The binder covers a mixed surface on the glycerol-3-phosphate responsive antiterminator of Clostridium luticellarii, where hydrophobic side chains from helices, strands and loops lie among charged and polar ones. It is a 64-residue minibinder with three helices. Nothing here was made or tested, so all structures and outcomes are computed.

Target sequence: MFKEFTIIPSVRNLKNFDSALASISKVILLSEVHVGSLRSLVKRCHDNDKIALVNMDLVGGLATDKIGIKLLKNLFRVNGIISSNSINVNMAKMTALYAIQRFFLIDSRGFDSGLRALENTRSDAIEVLPGPLATRFKEKITKVRNVPLLGGGFITDKCTVSEIYKSGFMGLTTSKKDLWNDYGYLKQNK

Starting binder: SEEDKKELKEMKRKMMKLMRKIARGDFDDDDDEDEEELFRELRRMFRELKREFGDDEDFKDFMF

A model of the two together, with the target as the first chain:
């Protein structure tokens, strides 16, 4: 799915969707949507040569189970999903959707509990939240599950983006439009 | 309200400062905090932020 470091527009507000479609990114995350609009949003992604990811935990009107996952793939035609629920990530992976496990570092159950849950997850990638902390925990996470990492959440400035890039992450998600199109500063600090 | 927006902005700033401190790993003998206590504080701040501002669009944008 990703050939190079990718800043993924995370779109909650539809007024920002046109900006995401116009961005240089090949991938868009639909981070809070409803079943009534999902098919048209995905079609618009595909019509603009974009891969469509959806946060399946935040799709209004969709059951988060086997049937819901089949609908995401076959009716709504999403390319992949992000979820914090490892059961749904595993099911999406088995359904040939690109499956991203959300891993929240400051979960109320603590970091070690989260790592143990990760051992039972089969995903194509892990999105580590909050983004400003993600790089510090890269080694611990990859020892448990050696897959590509994305940074996610709380990413609002170029400094954070640069640190995630330098750390060898596959990419990051951000709702901050100002970050979607300017990659030039990253290559100067290889 | 305007007061709520100021409070949200301040809480976000404090969380960002704490996260950067943890990410650097700069702890010395004169620092009263250890890493586990900083994580507990960050979790507490996040729970309070979500409880008070969970439906706020700025908060949701900050999260994602």
């Amino acid at each position: 799915m990703f050939k190079e470091f990718t800043i993924i527009p995370s779109v909650r507000n539809l007024k920002n969707f046109d900006s995401a479609l116009a961005s240089i990114s090949k991938v868009i995350l639909l981070s809070e949507v409803h079943v009534g609009s999902l098919r048209s949003l995905v079609k618009r992604c595909h019509d603009n040569d974009k891969i469509a990811l959806v946060n399946m935990d935040l799709v209004g009107g969709l059951a988060t189970d086997k049937i819901g996952i089949k609908l995401l793939k076959n009716l709504f035609r999403v390319n992949g999903i992000i979820s914090s629920n490892s059961i749904n990530v595993n099911m999406a992976k088995m359904t040939a959707l690109y499956a991203i496990q959300r891993f929240f570092l400051i979960d109320s159950r603590g970091f070690d509990s989260g790592l143990r849950a990760l051992e039972n997850t089969r995903s194509d990638a892990i999105e580590v939240l909050p983004g400003p902390l993600a790089t510090r925990f890269k080694e611990k996470i990859t020892k448990v599950r050696n897959v590509p990492l994305l940074g996610g959440g709380f990413i609002t400035d170029k400094c954070t983006v640069s640190e995630i890039y330098k750390s060898g992450f596959m990419g990051l998600t951000t709702s901050k439009k100002d970050l979607w199109n300017d990659y030039g500063y990253l290559k100067q600090n290889k | 309200s305007e007061e709520d927006k100021k409070e949200l902005k301040e809480m976000k700033r404090k969380m960002m400062k704490l996260m950067r401190k943890i990410a650097r790993g700069d702890f010395d003998d004169d620092d009263d905090e250890d890493e586990e206590e900083l994580f507990r504080e960050l979790r507490r701040m996040f729970r309070e932020l979500k409880r008070e501002f969970g439906d706020d669009e700025d908060f949701k944008d900050f999260m994602f």

Each trial mutates the reference, meaning the best design so far, and is compared with it.

Trial 1 combines Glu57→Arg, Asp61→Arg and Phe64→Ile. Glu57 and Asp61, in helix 3, form salt bridges with the target's Arg12, while the terminal Phe64 lies against its Arg12, Leu58 and Arg102. What these mutations do to predicted binding is weaken it. No reliable bound arrangement emerges. Replacing two acids with arginines beside Arg12 probably turns attraction into repulsion, though no mutation is tested separately.

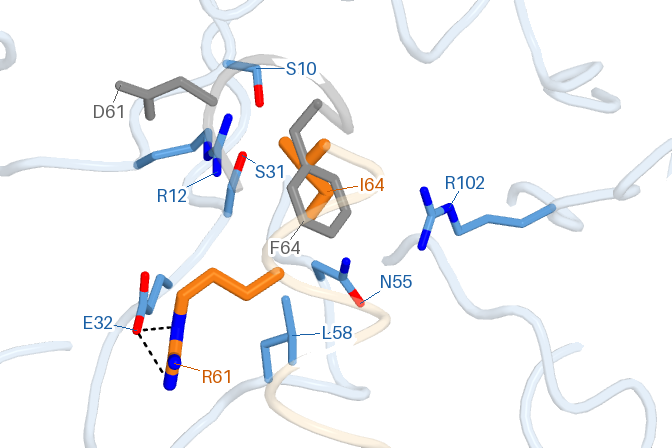
Phe64→Ile and Asp61→Arg near the target's Arg12, Leu58 and Arg102, with old side chains gray, new ones orange and target residues blue. The close-ups each come from a single predicted structure, whose polar contacts are dashed; the discussion ignores those that don't recur across predictions.

Trial 2 makes Phe64→Gln alone, replacing the ring that touches the target's Arg12, Leu58 and Arg102. The computed effect on target engagement is an improvement, and the variant becomes the reference. Gln64 gives up those contacts, rests against the target's Ser31 and keeps a backbone hydrogen bond to its Ser175. An amide may suit this largely polar corner better than a ring.

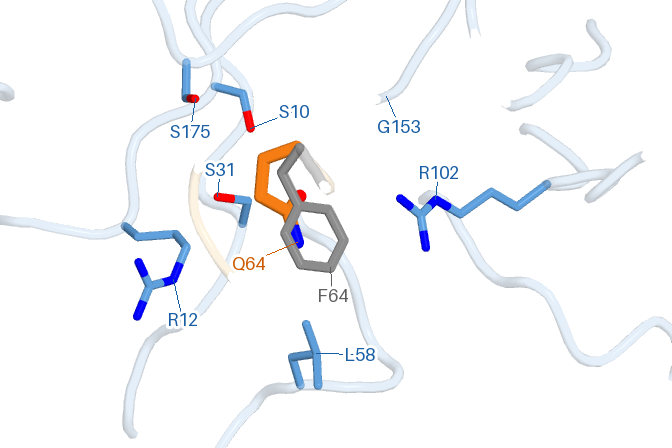
Phe64→Gln with the target's Arg12, Ser31, Leu58, Arg102 and Ser175.

Trial 3 brings Glu57→Asp, Asp61→Trp and Met63→Val. Both original acids pair with the target's Arg12, and Met63 leans on its Phe154. Following these mutations, the target is expected to be bound far worse than by the reference. The complex cannot be modelled with confidence. A shortened acid, a lost charge and a β-branched residue in a helix could each contribute.

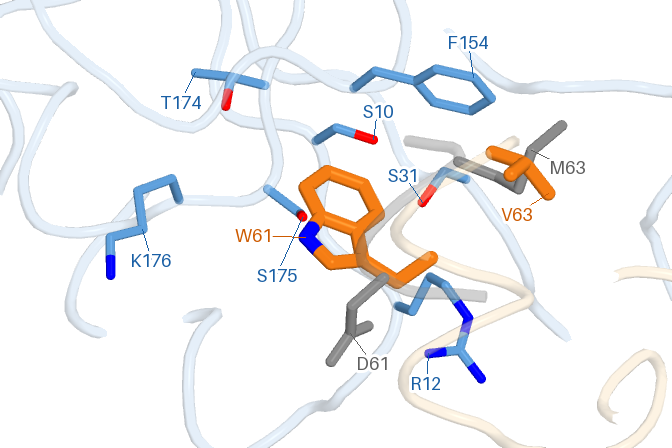
Asp61→Trp and Met63→Val laid onto the earlier design's pose, near the target's Arg12, Phe154 and Ser175.

Trial 4 is Lys60→Arg. The lysine, in helix 3, lies along the target's Arg12 despite their like charges and forms a salt bridge with its Glu32. Predicted affinity stays about the same, and the reference stands. Arginine repeats both interactions, so either long, positive side chain seems to serve.

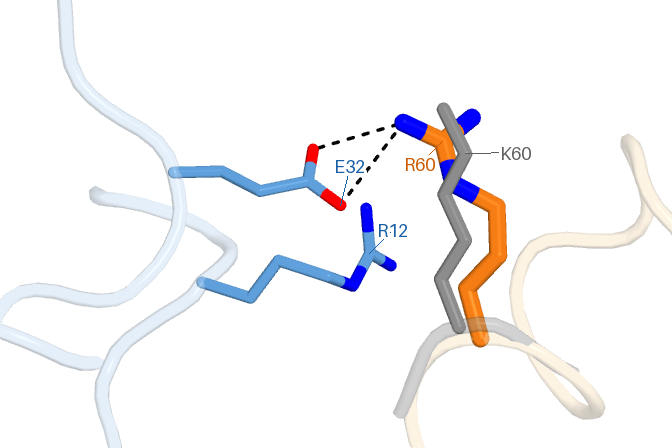
Lys60→Arg with the target's Arg12 and Glu32.

Trial 5 makes Arg20→Lys in helix 1, where the arginine pairs with the target's Asp157. The mutation leaves predicted binding much as it is and is not kept. Lysine preserves the salt bridge, suggesting that the charge matters more than the group carrying it.

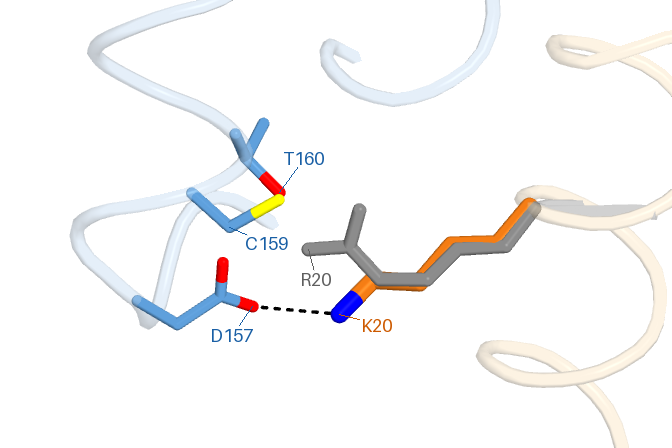
Arg20→Lys near the target's Asp157, Cys159 and Thr160.

Trial 6 pairs Lys60→Ile with Phe62→Val. Lys60 touches the target's Arg12 and Glu32, while Phe62 covers its Phe154 and Thr156. Modelled engagement is reduced. Ile60 cannot bridge to Glu32, Val62 no longer reaches Thr156, and the binder's Met15 and Phe46 lose touch with Phe154. New contacts appear elsewhere, including a salt bridge from the binder's Asp61 to the target's Lys15, but looser packing around Phe154 may outweigh them.

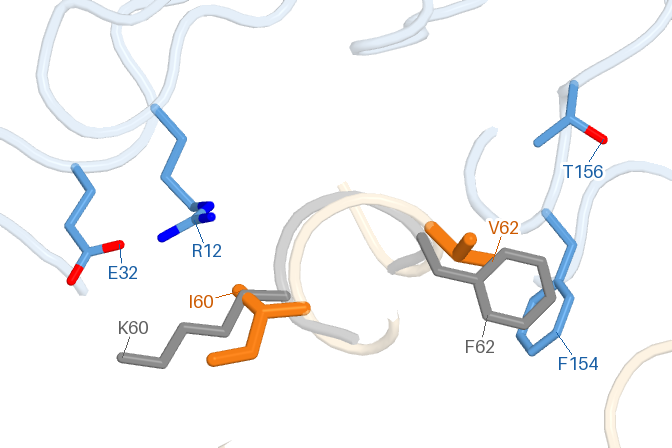
Phe62→Val and Lys60→Ile with the target's Arg12, Glu32, Phe154 and Thr156.

Trial 7 introduces Met16→Trp, Ile22→Met and Glu57→Arg. In helix 1, Met16 rests on the target's Pro132 and Ile22 on its Leu133, while Glu57 holds its Arg12. With these changes, the target is predicted to be bound far worse. No dependable complex is found. Charge reversal beside Arg12 and crowding by tryptophan are both plausible causes.

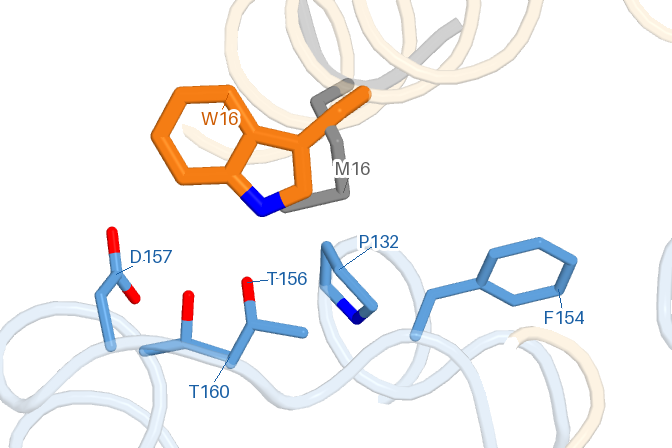
Met16→Trp near the target's Pro132, Phe154, Thr156 and Asp157.

Trial 8 makes Asp61→Gln. The aspartate forms a salt bridge with the target's Arg12 and a hydrogen bond, involving backbone, with its Ser175. Predicted affinity goes down. Glutamine keeps the hydrogen bond but loses the salt bridge. This single mutation points to the value of the negative charge, consistent with the arginine and tryptophan variants at this position.

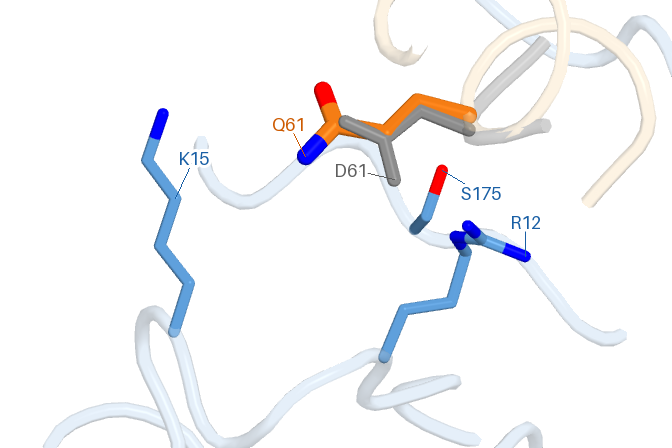
Asp61→Gln with the target's Arg12, Lys15 and Ser175.

Trial 9 is Glu35→Phe, at a helix 2 residue that forms a salt bridge with the target's Arg136. What it does to computed binding is strengthen it, giving a new reference. The ring settles against the target's Arg136 and Phe137, and the binder's Phe39 gains contact with the target's Leu105, although Lys60 loses its bridge to Glu32. Arginine has a hydrocarbon stem and a flat head, and covering it alongside an aromatic neighbour may be worth more than pairing with its charge.

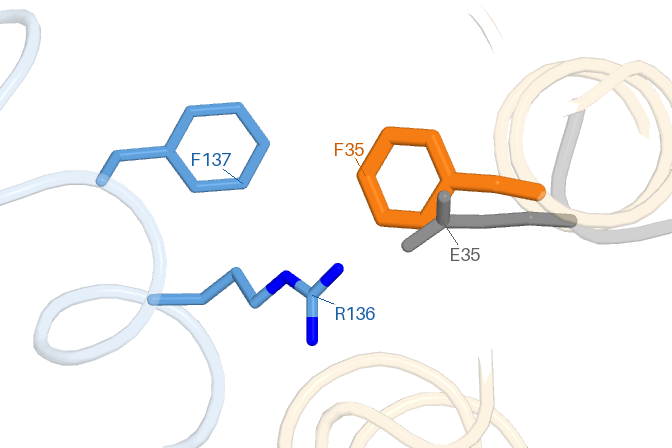
Glu35→Phe with the target's Arg136 and Phe137.

Trial 10 combines Met15→Val, Met16→Tyr and Arg20→Glu. These helix 1 residues touch the target's Phe154, Pro132 and Asp157, respectively. The predicted effect is a large drop in engagement. Tyr16 adds hydrogen bonds to the target's Thr156 and Phe154 backbone, but Val15 and Glu20 make no lasting contact, and the binder's Phe35 leaves Arg136. Valine is probably too short, and Asp157 may repel the glutamate.

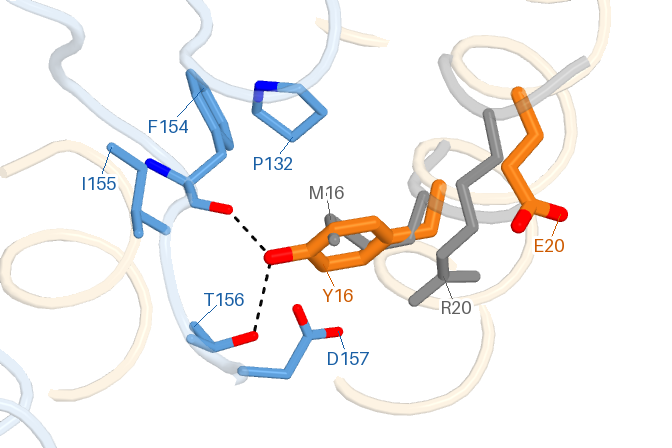
Met16→Tyr and Arg20→Glu near the target's Pro132, Phe154, Thr156 and Asp157.

Trial 11 makes Leu42→Phe, Phe46→Trp and Glu57→Arg. In helix 2, Leu42 meets the target's Ile106 and Leu133, and Phe46 its Phe104, Ile106 and Phe154. Glu57 pairs with its Arg12. After these mutations, the target is expected to be bound far worse. The binder has no convincing placement. Larger rings may overfill the hydrophobic centre, but the charge reversal prevents a firm conclusion.

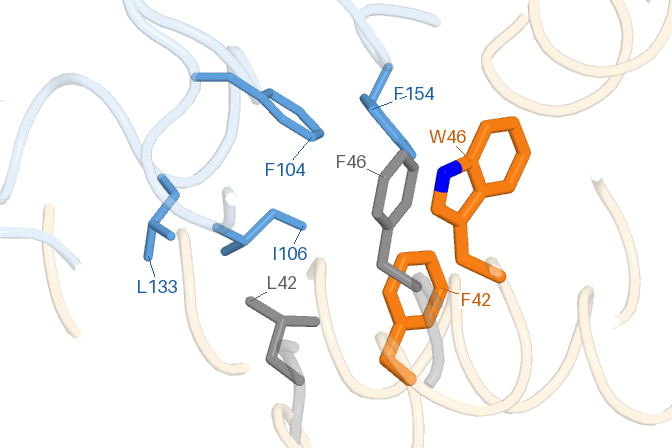
Phe46→Trp and Leu42→Phe laid onto the earlier design's pose, with the target's Phe104, Ile106, Leu133 and Phe154.

Trial 12 is Met19→Leu, in helix 1, where the methionine lies on the target's Pro130, Pro132 and Phe154. Predicted affinity falls. Leucine keeps these contacts and adds the target's Leu133, and the bridge from Lys60 to Glu32 returns, while the binder's Met16 slips off Pro132. The contacts do not clearly explain the decline.

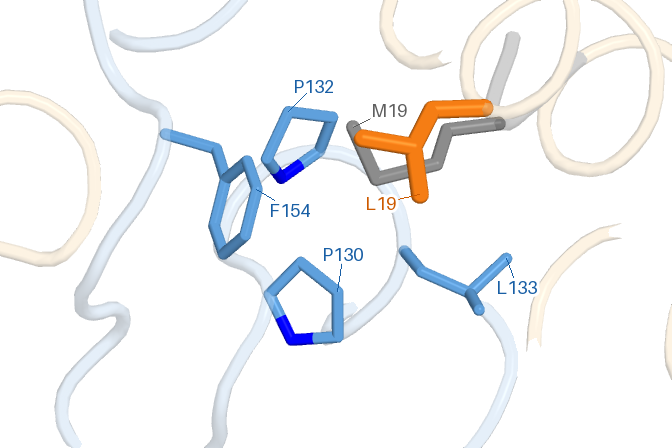
Met19→Leu with the target's Pro130, Pro132, Leu133 and Phe154.

Trial 13 makes Glu48→Gln at a helix 2 position with no persistent target contact. Computed binding is left about where it was, as is the reference. Glutamine also stays clear of the target, which probably explains why removing the charge matters little.

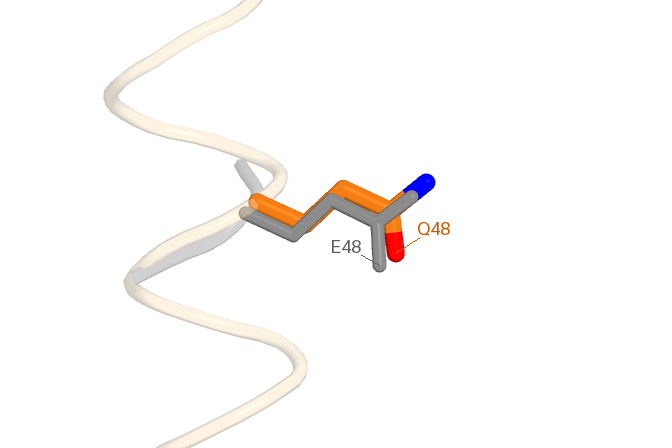
Glu48→Gln, with no target residue close enough to be drawn.

Trial 14 joins Met19→Leu, Arg24→His and Leu42→Ala. Met19 sits on the target's Pro130, Pro132 and Phe154, Arg24 has no regular partner, and Leu42 touches the target's Ile106 and Leu133. Predicted engagement improves, and all three mutations are carried forward. Leu19 keeps the methionine's contacts, His24 hydrogen-bonds to the target's Glu163, and Ala42 only grazes Ile106. The binder's Met15 and Met63 now reach the target's Ile106 and Phe104, respectively. Since Met19→Leu alone was unfavorable, the gain presumably depends on its companions, perhaps through the new hydrogen bond or room freed by alanine.

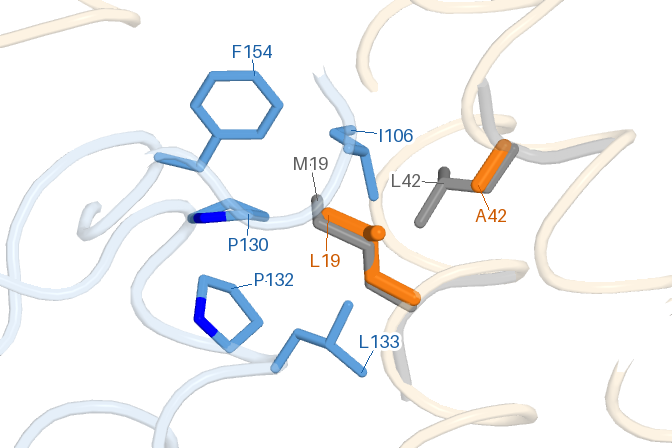
Met19→Leu and Leu42→Ala with the target's Ile106, Pro130, Pro132, Leu133 and Phe154.

Trial 15 pairs Met16→Val with Phe39→Met. Met16 touches the target's Pro132 and Phe154, while Phe39, in helix 2, spans its Leu105, Ile106, Leu133 and Phe137. Following these mutations, the target is predicted to be bound better, and both are kept. Val16 merely brushes the surface, Met39 retains only Leu133 and Phe137, and the binder's Arg20 and Lys60 lose their bridges to Asp157 and Glu32. Lost contacts do not explain a gain, though smaller side chains may let the helices seat more comfortably.

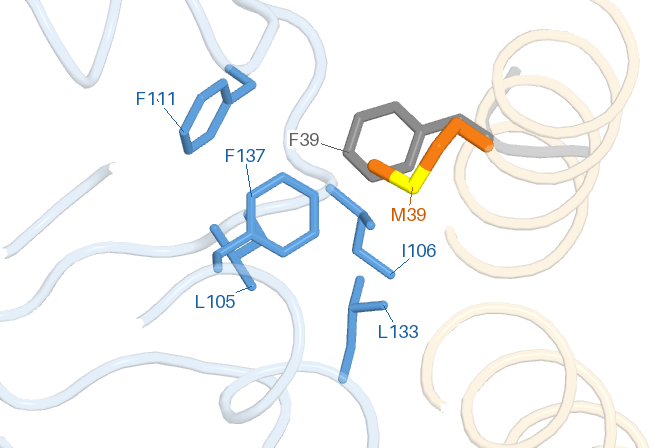
Phe39→Met with the target's Leu105, Ile106, Leu133 and Phe137.

This variant is the best overall, with a confidently modelled interface and far better predicted binding than the start. It carries Met16→Val, Met19→Leu, Arg24→His, Glu35→Phe, Phe39→Met, Leu42→Ala and Phe64→Gln.

Final binder: SEEDKKELKEMKRKMVKLLRKIAHGDFDDDDDEDFEELMREARRMFRELKREFGDDEDFKDFMQ

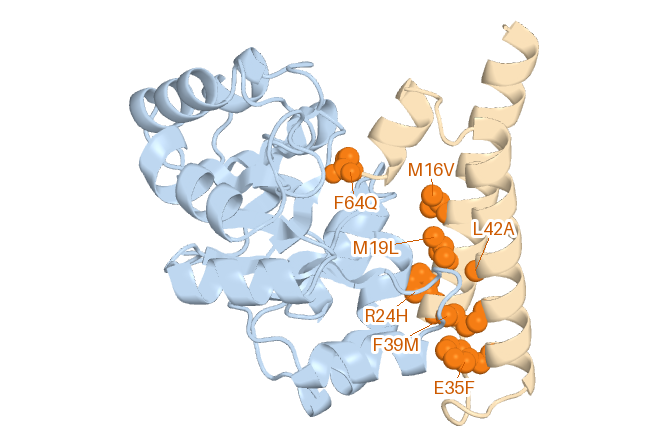
The final complex, with the target pale blue, the binder pale orange and side chains that differ from the start as orange spheres.

The predictions favor a hydrophobic centre built around the target's Phe154, which the binder covers with Met15, Leu19, Phe46, Phe62 and Met63. The binder's Ile22 and Met39 extend this cover to the target's Leu133. Beside it, the target's Arg136 and Phe137 are better served by a ring at binder position 35 than by an acid.

At the edges, the models favor acids at binder positions 57 and 61 facing the target's Arg12, with direct evidence only for Asp61. They also favor glutamine over phenylalanine at 64 and accept either lysine or arginine at 20 and 60. In the final model, the binder's Arg20 and His24 both engage the target's Glu163.

The changes to avoid, by these predictions, are removing the charge of Asp61 and, less certainly, reversing the charge at 20 or 57, shortening 15 or 62 to valine, or placing large rings at 16 and 42, where the best design has small residues. These less certain lessons come from combined mutations, and leucine at 19 shows how much a residue's value can depend on what accompanies it.